Student: The target is a MarR family transcriptional regulator from Rhodobacterales.

Target sequence: MSMKFDILTNVARLRYTLEKMEASVGIHQLTEAEKYVLSAAALAAKADGSFSLHDLEAQDLIADMPVSTKFRTLRCLIDKGKLKRAGAGRKSDYIIVA

Starting minibinder sequence: SEEAVRAFVARLRALRREYVELRARVRREAKRSPDKELVRAILRDLNEGIRRLYLLWPYFSRGAAIRRLRARAQ

Co-folded model of the target and the binder:
Amino acid sequence: MSMKFDILTNVARLRYTLEKMEASVGIHQLTEAEKYVLSAAALAAKADGSFSLHDLEAQDLIADMPVSTKFRTLRCLIDKGKLKRAGAGRKSDYIIVA
Amino acid sequence: SEEAVRAFVARLRALRREYVELRARVRREAKRSPDKELVRAILRDLNEGIRRLYLLWPYFSRGAAIRRLRARAQ
């Protein structure tokens, strides 16, 4: 087996493994913006998975994302069941679901 | 469980390490390769994989993985 074939085989294997790992946590079908916001939520979250909107917006990972895109993406993640609202009234806390 | 999360993170770290090692090998072999277009395509795929792992590392390695496992208990 040539070295080029070995390289191509390993490239394919690593990509397959990556996509299987994404699928195992339920993110393989999310948009790039959704993946960014979900990762920022994970950085902002406490051990129970909760985070405030303020702490999410403060994350460097999404600092360059337009505000309208942040809110639209947050809503999409809630609609897809990846996040949920936990707070009542004017304090809006969110929880990372699966 | 905490053990399951640690195992998953260990698998992620291993995958990232494999990606980085393969990229280094391709870069070394690129010096002698006559097919520059194939080398570029391979490096593009490897760089994309590494970028995706970097982007998603907080989600993969922190609370979301734990909460995903808990949420499936219903």
């Amino acid at each position: 087996m040539s070295m080029k074939f070995d390289i191509l085989t390993n490239v394919a294997r690593l990509r397959y493994t990556l996509e299987k790992m994404e699928a195992s946590v339920g993110i393989h079908q999310l948009t790039e913006a959704e993946k960014y916001v979900l990762s920022a939520a994970a950085l902002a979250a406490k051990a129970d998975g909760s985070f405030s909107l303020h702490d999410l917006e403060a994350q460097d990972l999404i600092a360059d994302m337009p505000v309208s895109t942040k809110f639209r993406t947050l809503r999409c993640l809630i609609d897809k069941g990846k996040l949920k609202r936990a707070g009542a009234g004017r304090k809006s806390d969110y929880i990372i679901v699966a | 469980s905490e053990e399951a999360v640690r195992a998953f993170v260990a698998r992620l770290r291993a995958l990232r390490r494999e990606y980085v090692e393969l990229r280094a090998r391709v870069r070394r072999e690129a010096k002698r390769s006559p097919d520059k277009e194939l080398v570029r395509a391979i490096l593009r795929d490897l760089n994309e994989g590494i970028r995706r792992l970097y982007l998603l590392w907080p989600y993969f390695s922190r609370g979301a993985a734990i909460r995903r496992l808990r949420a499936r208990a219903q």

Tutor: All structures and binding effects here are computed predictions, untested by experiment.

Student: The first step puts glutamate in place of the binder's Leu55, which rests against target Tyr36 and hydrogen-bonds through its backbone to Ser39. What happens?

Tutor: Predicted binding is greatly reduced. Glu55 loses those contacts and sits near target Glu32, whose salt bridge with binder Arg51 disappears. Trading hydrophobic packing for repulsion between acids is the likely cost. The starting design remains the reference, our best so far.

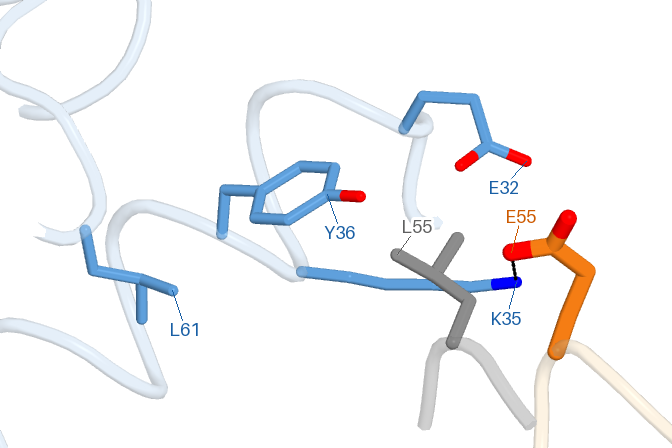
Glutamate (orange) in place of binder Leu55 (gray), with target Glu32, Lys35, Tyr36 and Leu61 in blue. Throughout, dashed lines are the polar contacts of just the one model drawn; the description keeps to bonds found in a majority of the models.

Student: What about isoleucine in place of Arg62, on the binder's second helix? The arginine only grazes target Ala42.

Tutor: That reduces predicted binding. Ile62 settles against Ala42, and binder Arg52 gains a salt bridge to target Glu19, but binder Tyr59 leaves target Val25. These mixed changes don't clearly explain the decline.

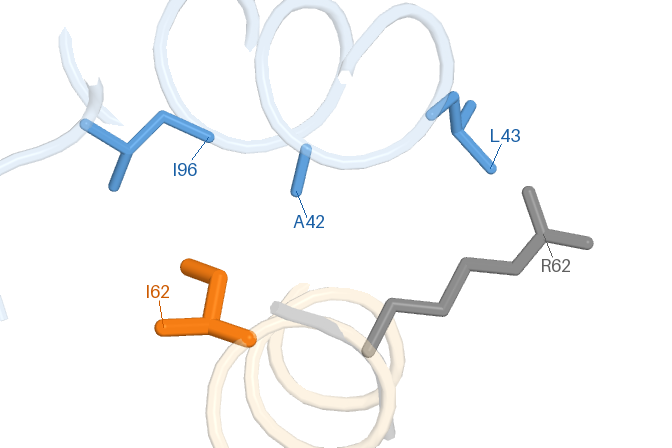
Isoleucine in place of binder Arg62, with target Ala42, Leu43 and Ile96.

Student: On the binder's first helix, Tyr19 touches target Leu14 and hydrogen-bonds to the backbone of Arg15. How does glutamate fare in its place?

Tutor: Predicted binding is essentially unchanged, so the reference stays. Glu19 still touches Leu14 but lacks the hydrogen bond, suggesting that neither the bond nor the ring is essential in this design.

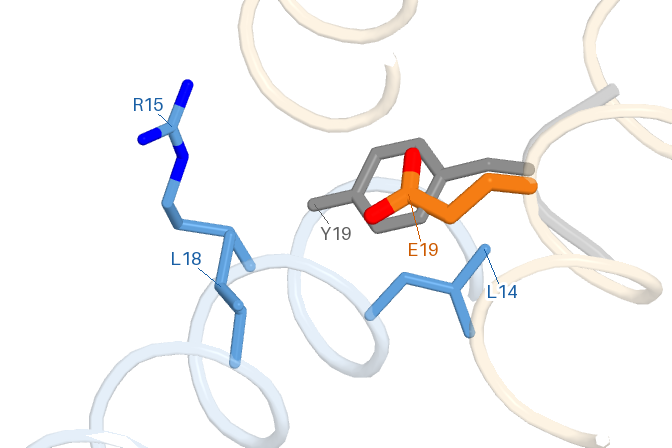
Glutamate in place of binder Tyr19, with target Leu14, Arg15 and Leu18.

Student: And phenylalanine in place of binder Arg25, which forms a salt bridge with target Asp6 and lies against Ile7?

Tutor: It leaves predicted binding about the same and isn't kept. Phe25 meets target Met3 and Ile7, so added nonpolar contact may offset the lost charge pair.

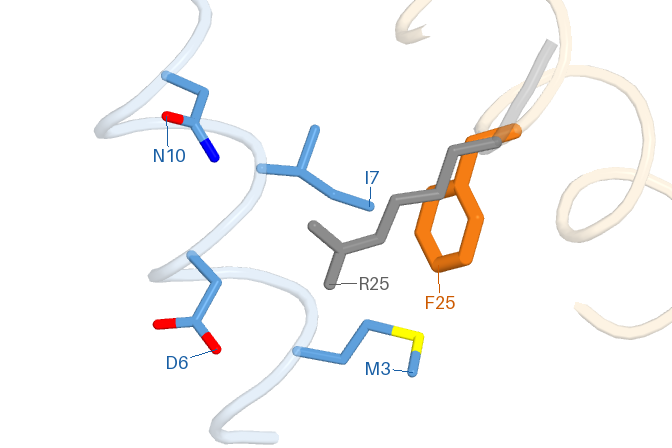
Phenylalanine in place of binder Arg25, with target Met3, Asp6, Ile7 and Asn10.

Student: Next come two binder swaps together: tyrosine in place of Leu15, which nestles among target Leu14, Thr17 and Leu18, and tryptophan in place of Arg62, which skims target Ala42.

Tutor: Predicted binding is sharply reduced. Tyr15 retains only Thr17, and Trp62 finds no stable partner. Tyrosine may fit poorly against the target's leucines, but either swap could be responsible.

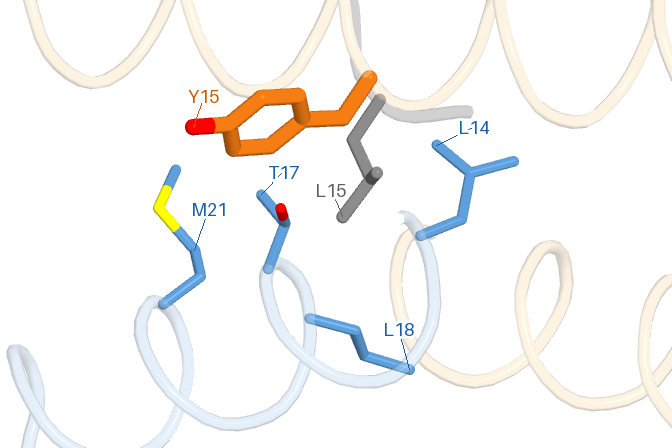
Tyrosine in place of binder Leu15, with target Leu14, Thr17, Leu18 and Met21.

Student: What about glutamate in place of binder Arg11, which touches target Met21, together with tyrosine in place of binder Phe60, which touches target Val25?

Tutor: Predicted binding is greatly improved, and both swaps enter the new reference. Glu11 still touches Met21, while Tyr60 lies against target Ile27. Binder Arg52 gains a salt bridge to target Glu19, and binder Tyr19 reaches target Leu18. Tyrosine keeps the ring and adds a polar tip, which may suit the edge of this nonpolar patch, though this step alone can't divide the credit.

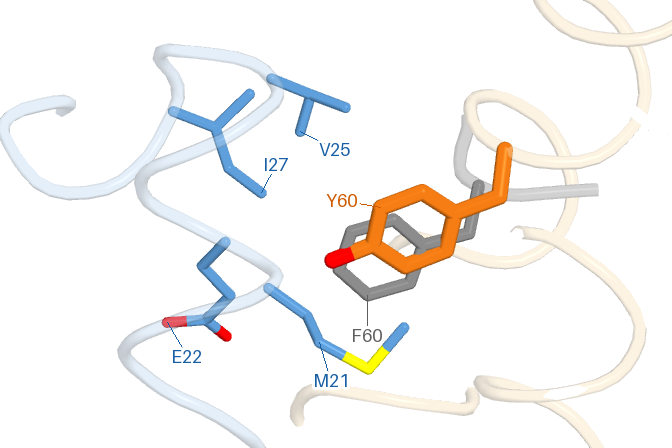
Tyrosine in place of binder Phe60, with target Met21, Glu22, Val25 and Ile27.

Student: Now the binder gets histidine in place of both Arg52 and Tyr60. The arginine bridges to target Glu19 and Glu22, though it is near the positive Arg15 and Lys35. The tyrosine contacts target Ile27.

Tutor: Against the new reference, predicted binding is much reduced. His52 touches target Leu18 without the salt bridges, and His60 meets target Val25 instead of Ile27. Shorter and mostly neutral, histidine probably substitutes poorly for arginine, but the change at position 60 may matter too.

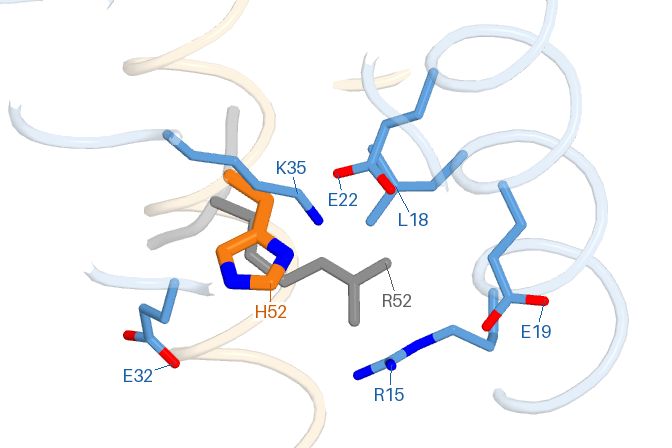
Histidine in place of binder Arg52, with target residues including Leu18, Glu19 and Glu22.

Student: In this reference, binder Arg62 lies against target Ala45 and hydrogen-bonds to its backbone. What does alanine in its place do?

Tutor: It strongly reduces predicted binding. Ala62 makes no lasting contact with the target, and contacts shift elsewhere. A methyl group presumably cannot span the gap, and it offers no hydrogen bond donor.

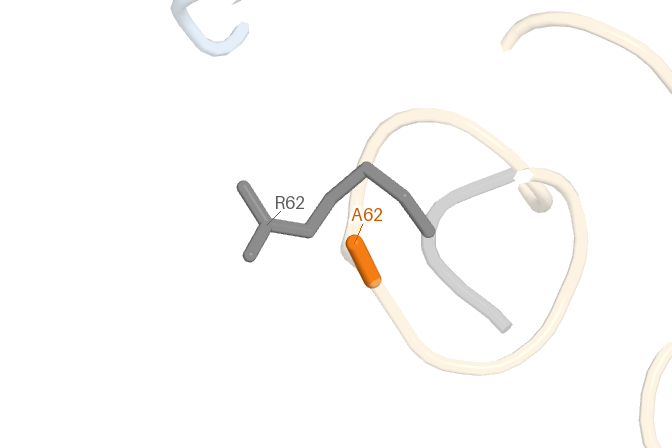
Alanine in place of binder Arg62, with the old binder overlaid on the new pose and no target residue near enough to draw.

Student: Suppose arginine returns in place of binder Glu11, which rests on target Met21?

Tutor: Predicted binding is practically unchanged, and the reference keeps Glu11. Arg11 touches Met21 too, so the sign of the charge seems unimportant here. This variant differs from the start only by Tyr60, which points to that tyrosine as the source of the earlier gain.

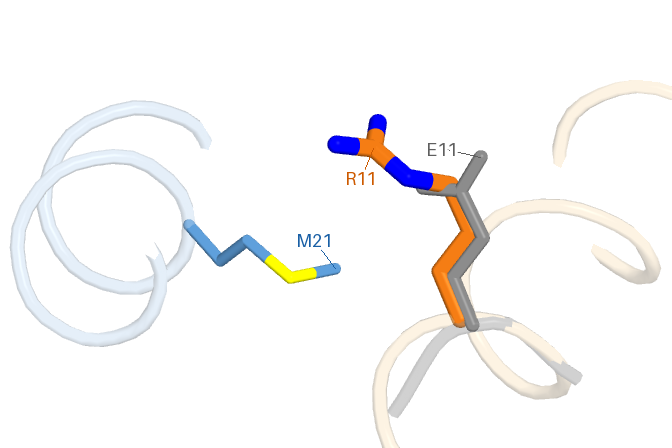
Arginine in place of binder Glu11, with target Met21.

Student: Then what about valine in place of binder Tyr60, whose partner is target Ile27?

Tutor: There is a large reduction in predicted binding. Val60 only brushes target Val25, and binder Tyr19 and Leu56 lose target Leu18 and Lys35, respectively. Valine is probably too short, and its branching near the backbone is also less favorable in a helix.

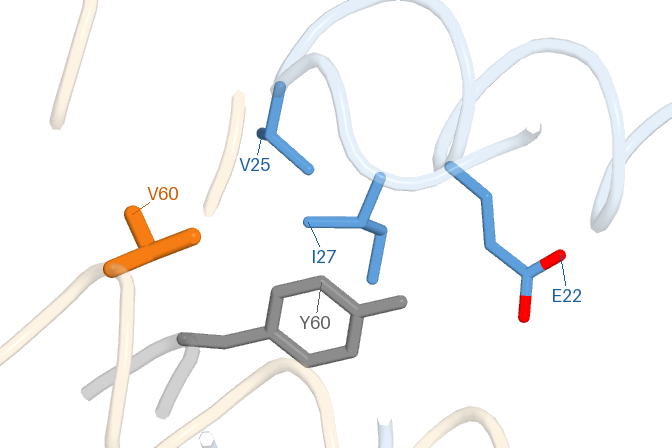
Valine in place of binder Tyr60, with target Glu22, Val25 and Ile27.

Student: How does threonine do in place of binder Arg62, with its packing and backbone bond at target Ala45?

Tutor: Predicted binding is heavily reduced. Thr62 contacts target Ala42 and bonds to that backbone instead, while binder Tyr59 loses target Ile96. Apparently a hydrogen bond alone isn't enough, and arginine's reach or positive charge matters.

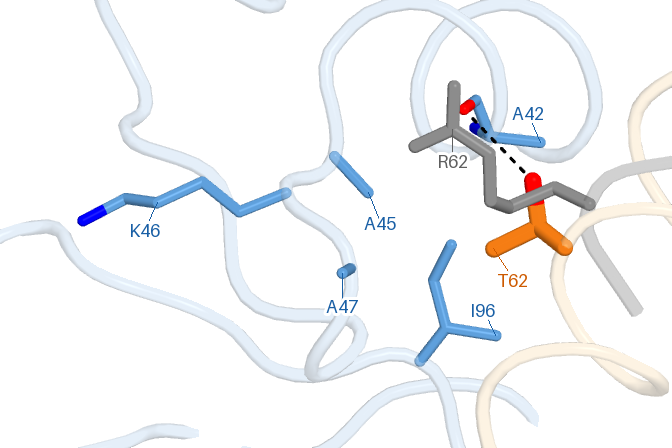
Threonine in place of binder Arg62, with target residues including Ala42, Ala45 and Ile96.

Student: Next are phenylalanine in place of binder Tyr19 and tyrosine in place of binder Arg25. Here Tyr19 touches target Leu14 and Leu18 and bonds to the Arg15 backbone, while Arg25 lies on target Ile7, near the positive Lys4.

Tutor: Together they greatly reduce predicted binding. Both new residues keep the packing, but Phe19 lacks the hydrogen bond. Farther away, binder Arg52 loses target Glu19, and binder Tyr60 slips from target Ile27 to Val25. Glu19 in the binder gave up that same bond without evident cost, so the bond alone is a doubtful explanation, and neither swap can be singled out.

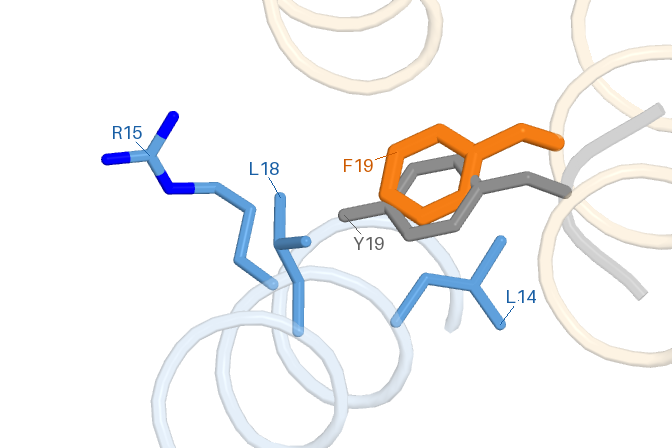
Phenylalanine in place of binder Tyr19, with target Leu14, Arg15 and Leu18.

Student: Near the binder's C-terminus, what about glutamine in place of Ile66 and leucine in place of Arg67? The isoleucine contacts target Asp48, Gly49 and Ala98, and the arginine also touches Ala98.

Tutor: Predicted binding is reduced by a wide margin. Gln66 touches only target Ala47, and Leu67 has no persistent contact. This end of the helix probably loses its seating, though the two effects aren't separated.

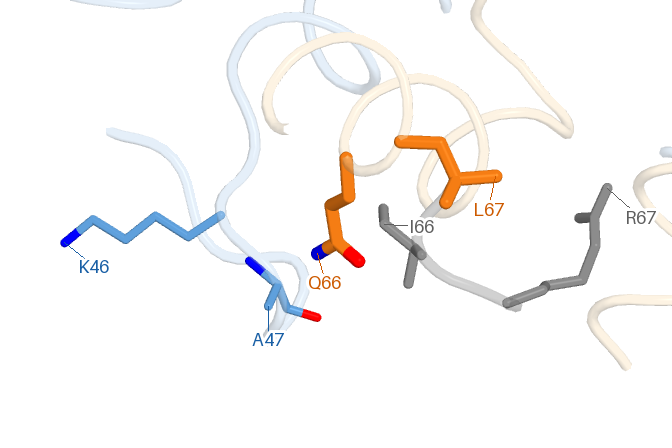
Glutamine and leucine in place of binder Ile66 and Arg67, with target Lys46 and Ala47 and the old binder overlaid on the new pose.

Student: And asparagine in place of binder Pro58, which sits against target Leu43?

Tutor: Predicted binding is improved, and Asn58 joins Glu11 and Tyr60 in the reference. It keeps Leu43 while also touching and hydrogen-bonding to target Ser39. Binder Leu55 gains packing against target Lys35 and Ser39, and binder Glu48 trades its proximity to target Glu32 for a salt bridge with Arg15. The amide plausibly suits serine's hydroxyl, and removing proline may also relax the helix.

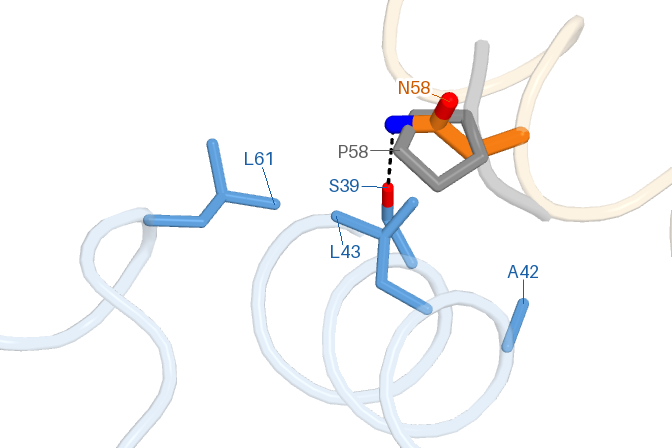
Asparagine in place of binder Pro58, with target Ser39, Ala42, Leu43 and Leu61.

Student: Binder Asp45 forms a salt bridge with target Arg15. What happens with glutamate in its place?

Tutor: Predicted binding is roughly unchanged, so Asp45 stays. Glu45 makes the same bridge, although some contacts elsewhere drop away. The flexible arginine can apparently accommodate either length of acid.

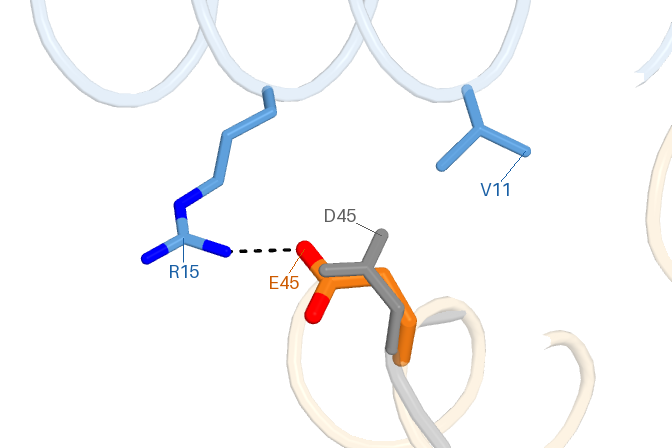
Glutamate in place of binder Asp45, with target Val11 and Arg15.

Student: What about methionine in place of binder Leu22, which lies among target Ile7, Asn10, Val11 and Leu14?

Tutor: Predicted binding holds about level, and the swap isn't adopted. Met22 keeps all those partners except Val11, which binder Leu46 picks up. Either nonpolar side chain seems able to cover this surface.

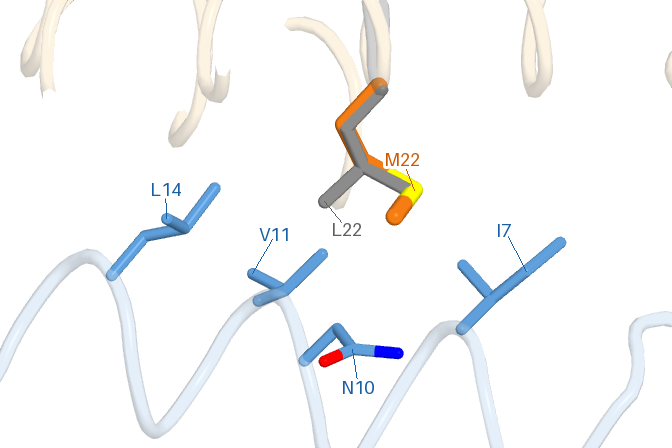
Methionine in place of binder Leu22, with target Ile7, Asn10, Val11 and Leu14.

Student: Now take lysine in place of binder Arg62 and tryptophan in place of binder Leu69. Arg62 contacts target Ala42 and Ala45, bonding to the latter's backbone, and Leu69 rests on target Ala47 and Asp48.

Tutor: The pair leaves predicted binding effectively unchanged, and the reference stands. Both new residues reproduce the old contacts, including the hydrogen bond. That fits a preference for a long, positive donor at position 62, although lysine isn't examined alone.

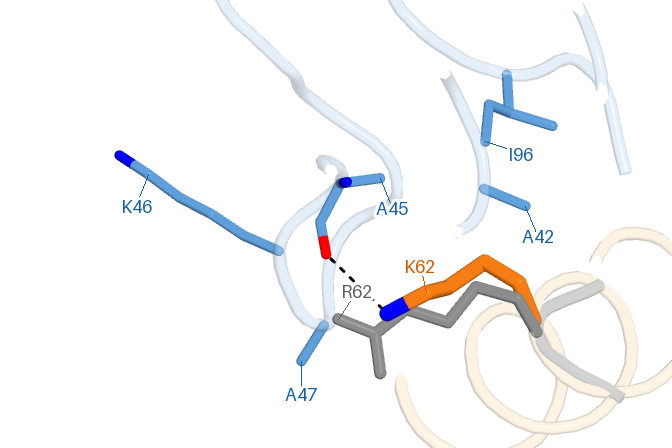
Lysine in place of binder Arg62, with target residues including Ala42, Ala45 and Ile96.

Student: Which design comes out best overall?

Tutor: The one with glutamate in place of Arg11, asparagine in place of Pro58 and tyrosine in place of Phe60. Its predicted binding is greatly improved over the start, and its interface is modeled with confidence.

Final sequence: SEEAVRAFVAELRALRREYVELRARVRREAKRSPDKELVRAILRDLNEGIRRLYLLWNYYSRGAAIRRLRARAQ

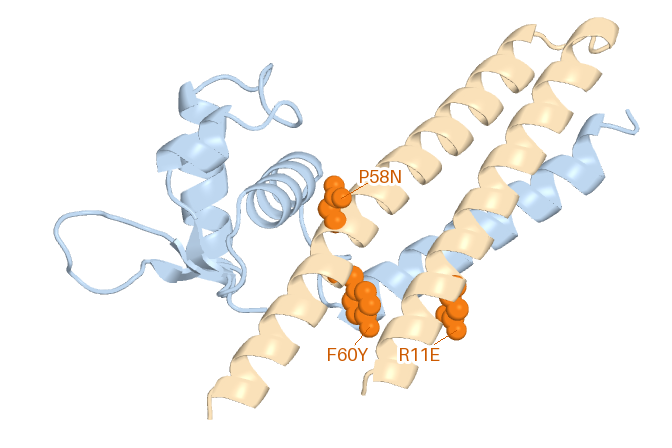
The whole final complex, with the target pale blue, the binder pale orange and the side chains that differ from the start as orange spheres.

Student: So what does this target want from a binder?

Tutor: The predictions favor a nonpolar face with well-placed polar partners around it. On the binder's first helix, Phe8, Leu12, Leu15 and Leu22 cover the target's helical surface from Ile7 to Val25, with methionine also tolerated at 22. Binder positions 11, 19 and 25 each accept a quite different residue singly, but that doesn't extend to every combination.

On the second helix, they favor leucine at 55, asparagine at 58 facing target Ser39, and tyrosine at 60 beside target Val25 and Ile27. Tyr60 touches Val25 in the final model, so its advantage can't be pinned on Ile27 alone. Position 62 appears to need a long, positive side chain reaching the backbone of target Ala45. An acid at 45 pairs with target Arg15, and arginine at 52 with target Glu19 and Glu22. Binder Leu15, Arg52, Ile66 and Arg67 look worth keeping, though that evidence comes from paired swaps.

The predictions argue against an acid at binder position 55 near target Glu32, a small side chain such as valine at 60, and shorter, uncharged residues at 62.